Student: The target is chloramphenicol acetyltransferase: MSNYQIIELANWPRAEHFKFYQLATHPWFNIIADIDANNLLAYCKNKQLSFFHAYLYLTQVVINELEPFKLRIVDNEVRLYEKIKVSCAILADDEMMRFCGFPYANSFSDFDKKARIAQETAKASPFVASQFVGGEKAQDEVHMSVIPWVSFSSFTNARNTAAIDSIPKIVYGKATRTMQGLMMPLSVEVHHGVMDGLYVGRFFERIQQLFNEPETYLVD

The starting minibinder is: SDYLSDPEKRYELALLLLKLAKRFVKEGDYEKFEEARSILMSVLFDDDGDVDVYEKAMELVAANQ

Predicted starting complex, target first:
């Protein structure tokens, strides 16, 4: 479990906005936009790298650069985690979903090595619903999904709407060749208590930059 | 021990645990699978080289060679 600091509300500039959004029965908001994956896919093919692991890693990088994405609401506290891992729903050979946690890494080569083991382990695992009932969720993660069959324009994450759940949900869709490039839909859903649309916009801008420059951000 | 702080040795141990986990699935031994999987994930996520995690991993590997 990653280390965290507790945000002192008395000194937090967002404290009044946070209190406002604690009143909301649906405090999450979702923004979907396309990103251009042309350079990243071409680089991964040329270097024989996993496109999937590449954009999981780049998502880990951007999440950890943006402080609001590391904030979590837990037990009436706002926590700032030092390090955030990615986890992703993946498809097993039985065509059913498995949750896969991906170990944090400071370089893509290390991320990719660990991810291969983690992914194979998750695919071999049976899904046991009781493992997810009543337990505390690991807060030092973002929750990802990949829908490689659909170039979606809208997306709704399944969730327990009664739970306080500030873990960002990030979904990538099918990349499709268009006149603008290889366009890949990206859904970002966050808790409004910890951020506004500005930081979601910064996430989209930064992840697009990393997708455009794989020779910079995927090299050890 | 110092080799517990060596990422490459922890990676190699995780690969051995993965081989065991796959074998247990093929054998239908899901209790042993869950034990191997749990230790494997602890090894993969163990940045500090926890001696207890390593000892559990080595015991499982030795017992099932």
């Amino acid at each position: 479990m990653s280390n965290y600091q507790i945000i002192e509300l008395a000194n937090w500039p967002r404290a009044e906005h946070f209190k406002f959004y604690q009143l909301a029965t649906h405090p999450w908001f979702n923004i979907i936009a396309d990103i251009d994956a042309n350079n990243l896919l071409a680089y991964c093919k040329n270097k024989q790298l996993s496109f999937f692991h590449a954009y999981l890693y780049l998502t880990q990088v951007v999440i950890n650069e943006l402080e609001p994405f590391k904030l979590r609401i837990v037990d009436n506290e706002v926590r700032l985690y030092e390090k955030i891992k990615v986890s992703c729903a993946i498809l097993a050979d039985d065509e059913m979903m498995r949750f896969c946690g991906f170990p944090y890494a400071n370089s893509f080569s290390d991320f990719d090595k660990k991810a291969r083991i983690a992914q194979e382990t998750a695919k071999a695992s049976p899904f046991v619903a009781s493992q997810f009932v009543g337990g505390e969720k690991a807060q030092d993660e973002v929750h990802m999904s990949v829908i490689p069959w659909v170039s979606f324009s809208s997306f709704t994450n399944a969730r327990n709407t009664a739970a306080i759940d500030s873990i960002p949900k990030i979904v990538y869709g099918k990349a499709t060749r268009t006149m603008q490039g290889l366009m890949m839909p990206l859904s970002v859903e966050v808790h409004h208590g910890v951020m506004d649309g500005l930081y979601v916009g910064r996430f989209f801008e930064r992840i697009q930059q990393l997708f455009n420059e794989p020779e910079t951000y995927l090299v050890d | 021990s110092d080799y517990l702080s060596d990422p490459e040795k922890r990676y190699e141990l995780a690969l051995l645990l993965l081989k065991l986990a796959k074998r247990f699935v093929k054998e239908g031994d899901y209790e042993k699978f869950e034990e191997a999987r749990s230790i494997l994930m602890s090894v993969l996520f163990d940045d500090d080289g926890d001696v207890d995690v390593y000892e559990k991993a080595m015991e499982l590997v030795a017992a099932n060679q």

All structures and outcomes here are computed predictions, and none comes from a binding measurement.

In the first trial, what happens with tryptophan in place of the binder's Leu44?

Tutor: Predicted affinity falls sharply. Leu44, on helix 2, nestles against the target's Pro103, Lys114, Ile117 and Ala118. With tryptophan, the binder cannot be placed reliably, perhaps because the double ring is too bulky. The starting design remains the current lead.

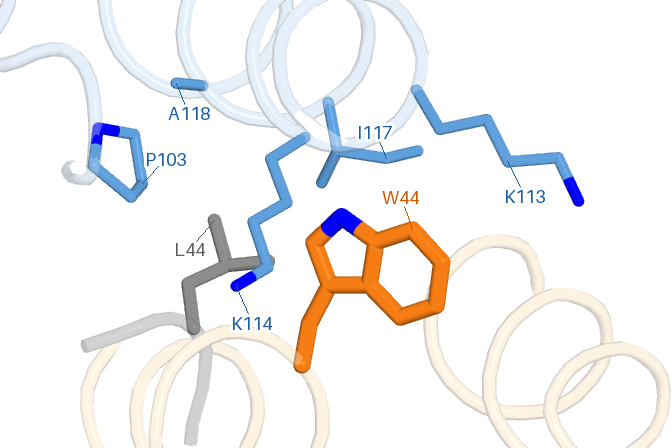
Tryptophan (orange) in place of Leu44 (gray), with target residues in blue, including Pro103, Lys114, Ile117 and Ala118. In every panel, a dashed line is a polar contact in that particular model; the description keeps to bonds found in a majority of the models.

Student: What about serine in place of Ala14?

Tutor: Predicted affinity holds about level, so the change is not kept. Alanine on helix 1 rests against the target's Ile117, which serine only grazes. That small contact seems to contribute little.

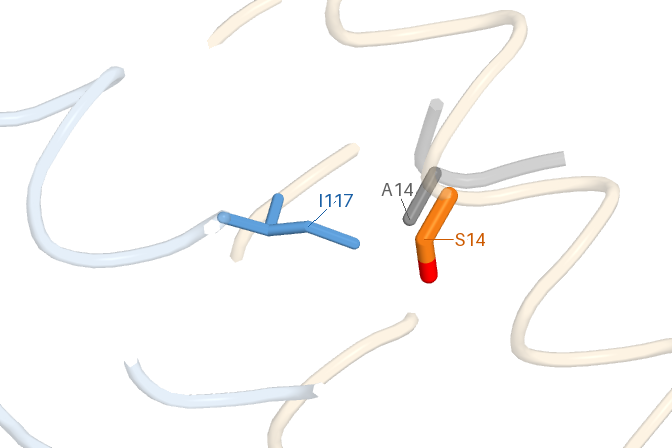
Serine in place of Ala14, with the target's Ile117.

Student: And threonine in place of Leu18?

Tutor: The calculation strongly disfavors it. From helix 1, Leu18 reaches the target's Ile117, Glu120 and Thr121, whereas the variant has no dependable binding arrangement. Threonine is shorter, more polar and less suited to helices, and any of these could matter.

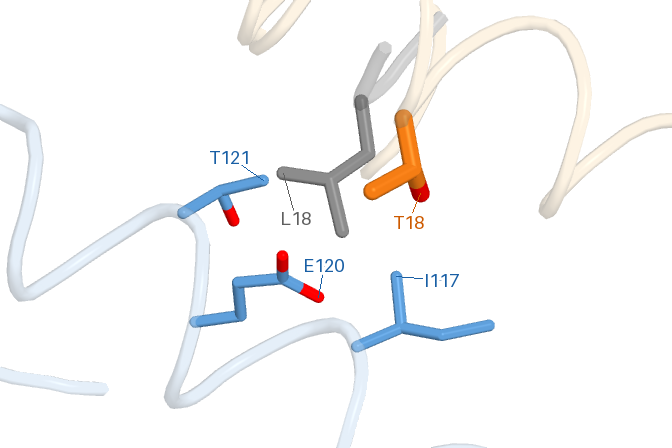
Threonine in place of Leu18, with the target's Ile117, Glu120 and Thr121.

Student: How about serine in place of Leu40, with tryptophan in place of Phe45?

Tutor: The pair is predicted to destabilize the complex greatly. On helix 2, Leu40 covers the target's Ile117 and Thr121, while Phe45 lies against the target's Lys85, Gly101, Phe102 and Pro103. The variant's placement is uncertain. Lost nonpolar contact or an oversized ring could be responsible, but neither change is isolated.

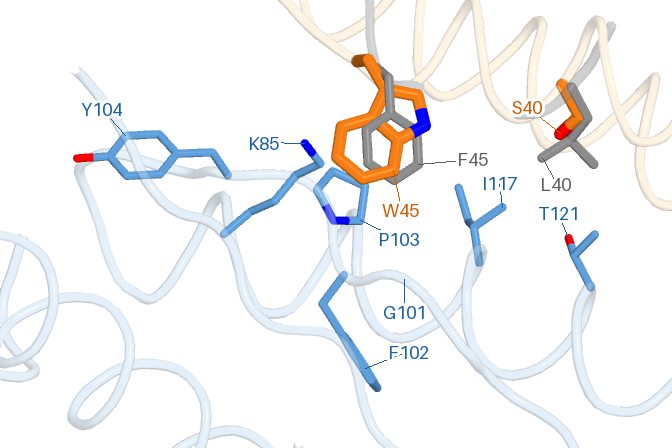
Serine in place of Leu40 and tryptophan in place of Phe45, with target residues including Lys85, Pro103, Ile117 and Thr121.

Student: What does methionine in place of Ala14 do?

Tutor: Predicted affinity rises, and this becomes the current lead. Methionine meets the target's Ile117, just as alanine does. Its longer, flexible side chain may cover that hydrophobic residue more fully than alanine or serine can.

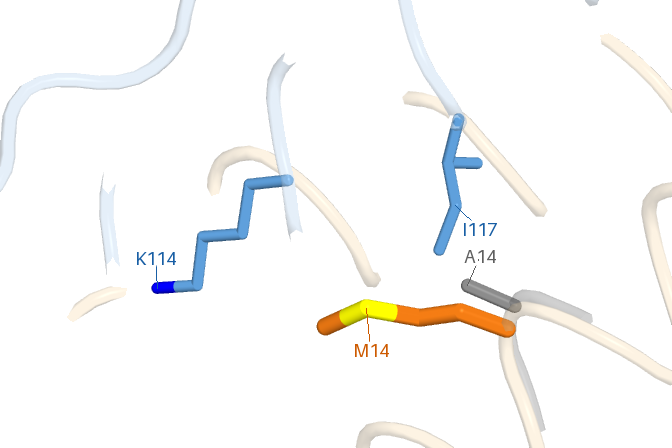
Methionine in place of Ala14, with the target's Lys114 and Ile117.

Student: What follows from alanine in place of Leu44 and tryptophan in place of Phe45?

Tutor: Predicted affinity falls far below that of the current lead. Both original side chains lean on the target around Pro103, and without them no trustworthy complex emerges. Alanine may leave a gap and tryptophan may crowd its neighbors, though their effects cannot be separated.

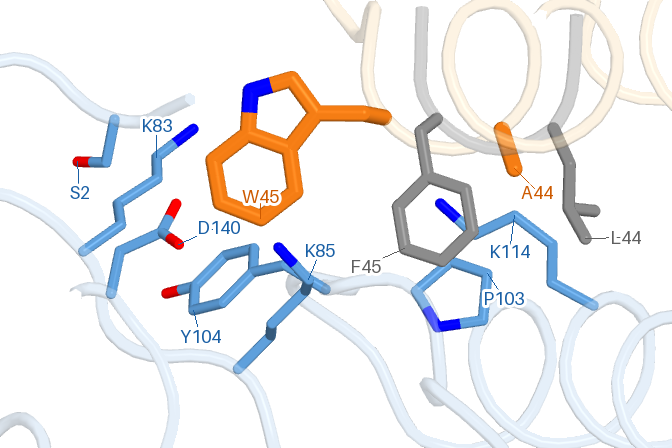
Alanine in place of Leu44 and tryptophan in place of Phe45, with target residues including Lys85, Pro103 and Lys114.

Student: And aspartate in place of Leu44?

Tutor: It is heavily disfavored by the calculation. Leucine's nonpolar contacts give way to a negative charge near the target's Asp110, which probably repels it. The binder shifts, bringing its Met41 onto the target's Ala118 and its Phe45 onto the target's Lys114 and Ile117. Meanwhile, its Glu8 loses a salt bridge to the target's Lys113, and its Met14 and Leu15 leave Ile117.

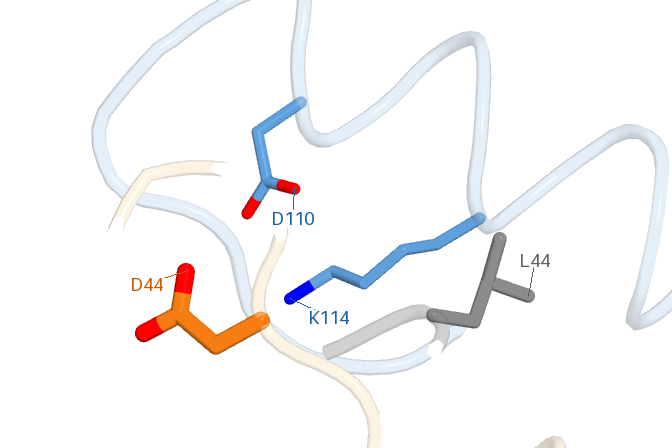
Aspartate in place of Leu44, with the old binder overlaid on the new pose and the target's Asp110 and Lys114 shown.

Student: How does leucine in place of Met41 fare?

Tutor: The calculation shows no real preference, so methionine stays. Met41, on helix 2, sits against the target's Thr121. Leucine hardly reaches that threonine, and the binder's Leu18 loses contact with it too, suggesting some tolerance for looser packing there.

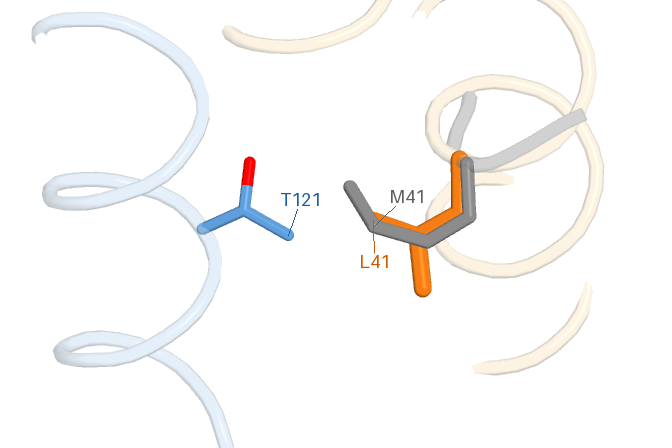
Leucine in place of Met41, with the target's Thr121.

Student: What about isoleucine in place of Leu44, plus asparagine in place of Phe45?

Tutor: Together they are predicted to destabilize the complex severely. The binder, previously seated around the target's Pro103, has no clear position. Isoleucine branches closer to the backbone than leucine, and asparagine trades an aromatic ring for a small polar amide. Either could spoil the fit.

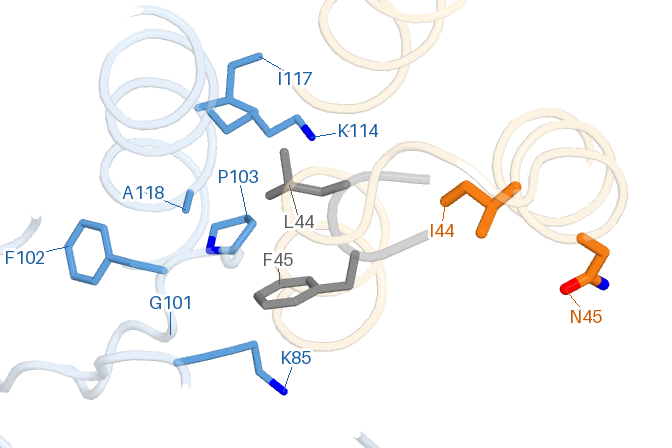
Isoleucine in place of Leu44 and asparagine in place of Phe45, overlaid on the earlier pose, with target residues including Lys85, Pro103 and Ile117.

Student: And serine in place of Leu18, with isoleucine in place of Leu44?

Tutor: Predicted affinity falls steeply. These leucines meet the target's Ile117 from different helices, and the variant finds no convincing pose. Serine probably gives up nonpolar coverage, but isoleucine's own effect remains unknown.

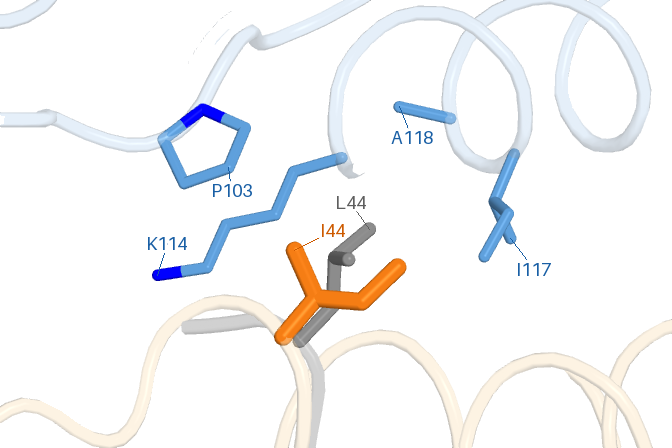
Isoleucine in place of Leu44, with the target's Pro103, Lys114, Ile117 and Ala118.

Student: What happens with alanine in place of Val25, glutamate in place of Asp47 and asparagine in place of Asp50?

Tutor: The calculation favors the combination, and all three enter the current lead. Asp47, in a binder loop, bridges to the target's Lys83 in the starting design but only brushes it going into this trial. Glutamate makes the salt bridge, plausibly through its longer reach. Binder position 25, on helix 1, skims the target's Ala124 either way, and loop position 50 has no lasting target contact. The binder's Lys22 loses its packing against the target's Glu120. The new bridge may explain the gain, but the trial does not isolate it.

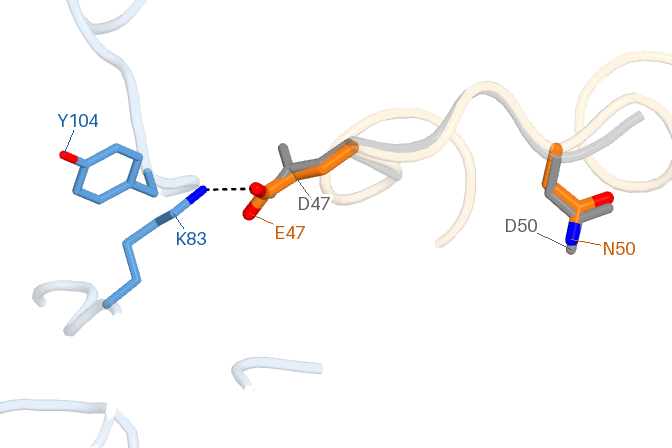
Glutamate in place of Asp47 and asparagine in place of Asp50, with the target's Lys83 and Tyr104.

Student: How about leucine in place of Tyr11?

Tutor: That is predicted to destabilize the complex, so tyrosine stays. Tyr11, on helix 1, lies along the target's Lys113 and Ile117, which leucine scarcely reaches. A flat ring may better match the carbon portions of those side chains.

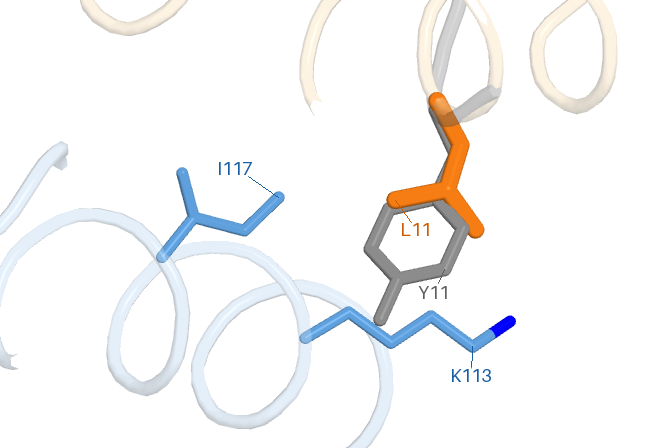
Leucine in place of Tyr11, with the target's Lys113 and Ile117.

Student: And valine in place of Ala21, with glutamate in place of Asp52?

Tutor: Predicted affinity rises, and both join the current lead. On helix 1, valine lightly touches the target's Thr121, where alanine has no consistent contact. Binder position 52, on helix 3, has none before or after. The binder's Lys22 regains its packing against the target's Glu120, while Leu18 loses contact with Thr121. These small shifts do not clearly explain the gain or single out either change.

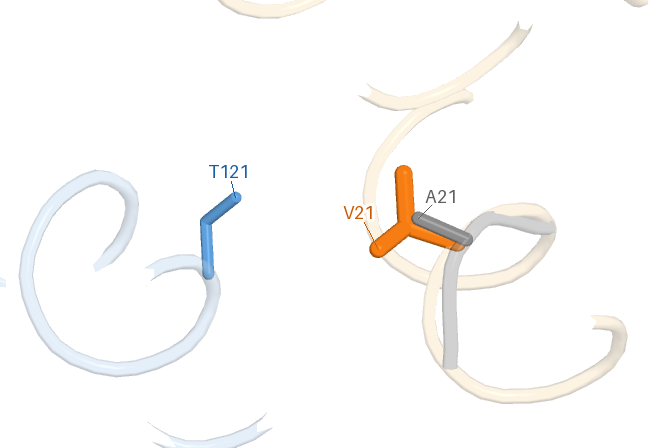
Valine in place of Ala21, with the target's Thr121.

Student: What about tryptophan in place of both Leu44 and Glu47?

Tutor: The calculation strongly disfavors this. Leucine's fit near the target's Pro103 and Ile117, and glutamate's bridge to the target's Lys83, give way to an unreliable pose. Tryptophan at binder position 44 may be enough to cause that, as in the first trial.

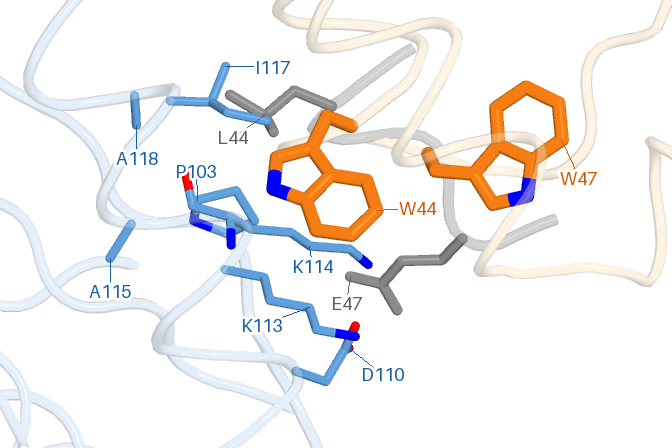
Tryptophan in place of Leu44 and Glu47, overlaid on the earlier pose, with target residues including Pro103, Lys114 and Ile117.

Student: And tryptophan in place of Tyr11?

Tutor: Predicted affinity falls, and the current lead stands. Tryptophan keeps tyrosine's contacts with the target's Lys113 and Ile117, but the binder's Leu15 comes off Ile117. The larger ring may disturb its neighbor, so size seems to matter in both directions.

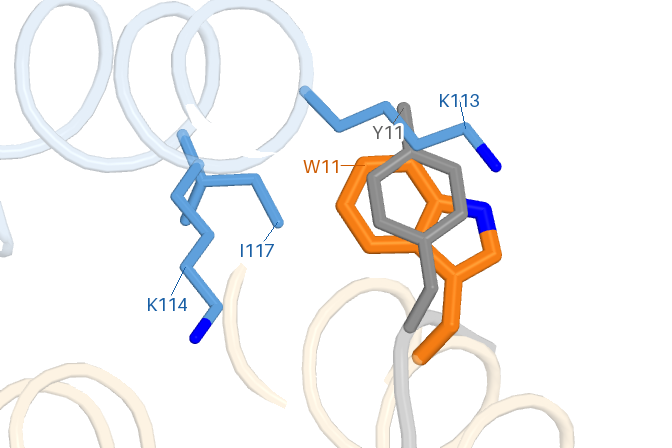
Tryptophan in place of Tyr11, with the target's Lys113, Lys114 and Ile117.

Student: Which design comes out best overall?

Tutor: The one carrying Met14, Val21, Ala25, Glu47, Asn50 and Glu52. Its predicted affinity is far above that of the start, and its interface is modelled with confidence.

Its sequence is: SDYLSDPEKRYELMLLLLKLVKRFAKEGDYEKFEEARSILMSVLFDEDGNVEVYEKAMELVAANQ

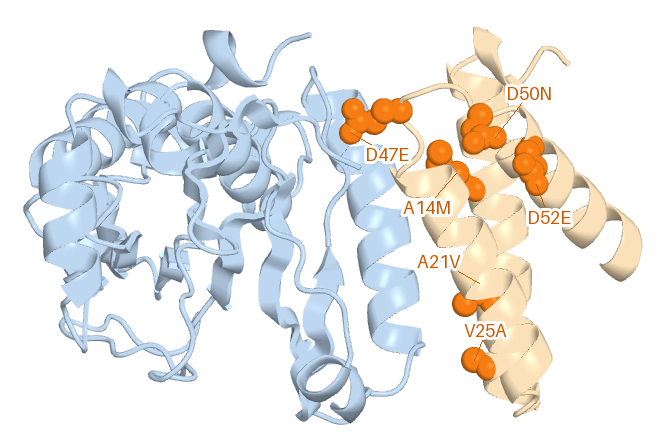
The final complex, with the target pale blue, the binder pale orange and side chains that differ from the start as orange spheres.

Student: So what does this target want from a binder?

Tutor: The predictions favor nonpolar cover around the target's Ile117, supplied by the binder's Tyr11, Met14, Leu15, Leu18, Leu40 and Leu44. They prefer methionine to alanine or serine at position 14, and tyrosine to leucine or tryptophan at 11.

Aromatic rings extend the modelled interface, with the binder's Phe45 by the target's Pro103 and its Phe33 on the target's Ala124, Ser125 and Pro126. Around these, the binder's Glu8, Lys22 and Glu47 form salt bridges with the target's Lys113, Glu120 and Lys83, respectively, though no trial isolates the value of these rings or bridges.

The calculation tolerates leucine at binder position 41, but argues against great bulk or negative charge at 44 and short polar side chains at 18. Replacing Leu40 or Phe45 also looks risky, on evidence from paired changes alone. Above all, the predictions favor keeping leucine at binder positions 18 and 44.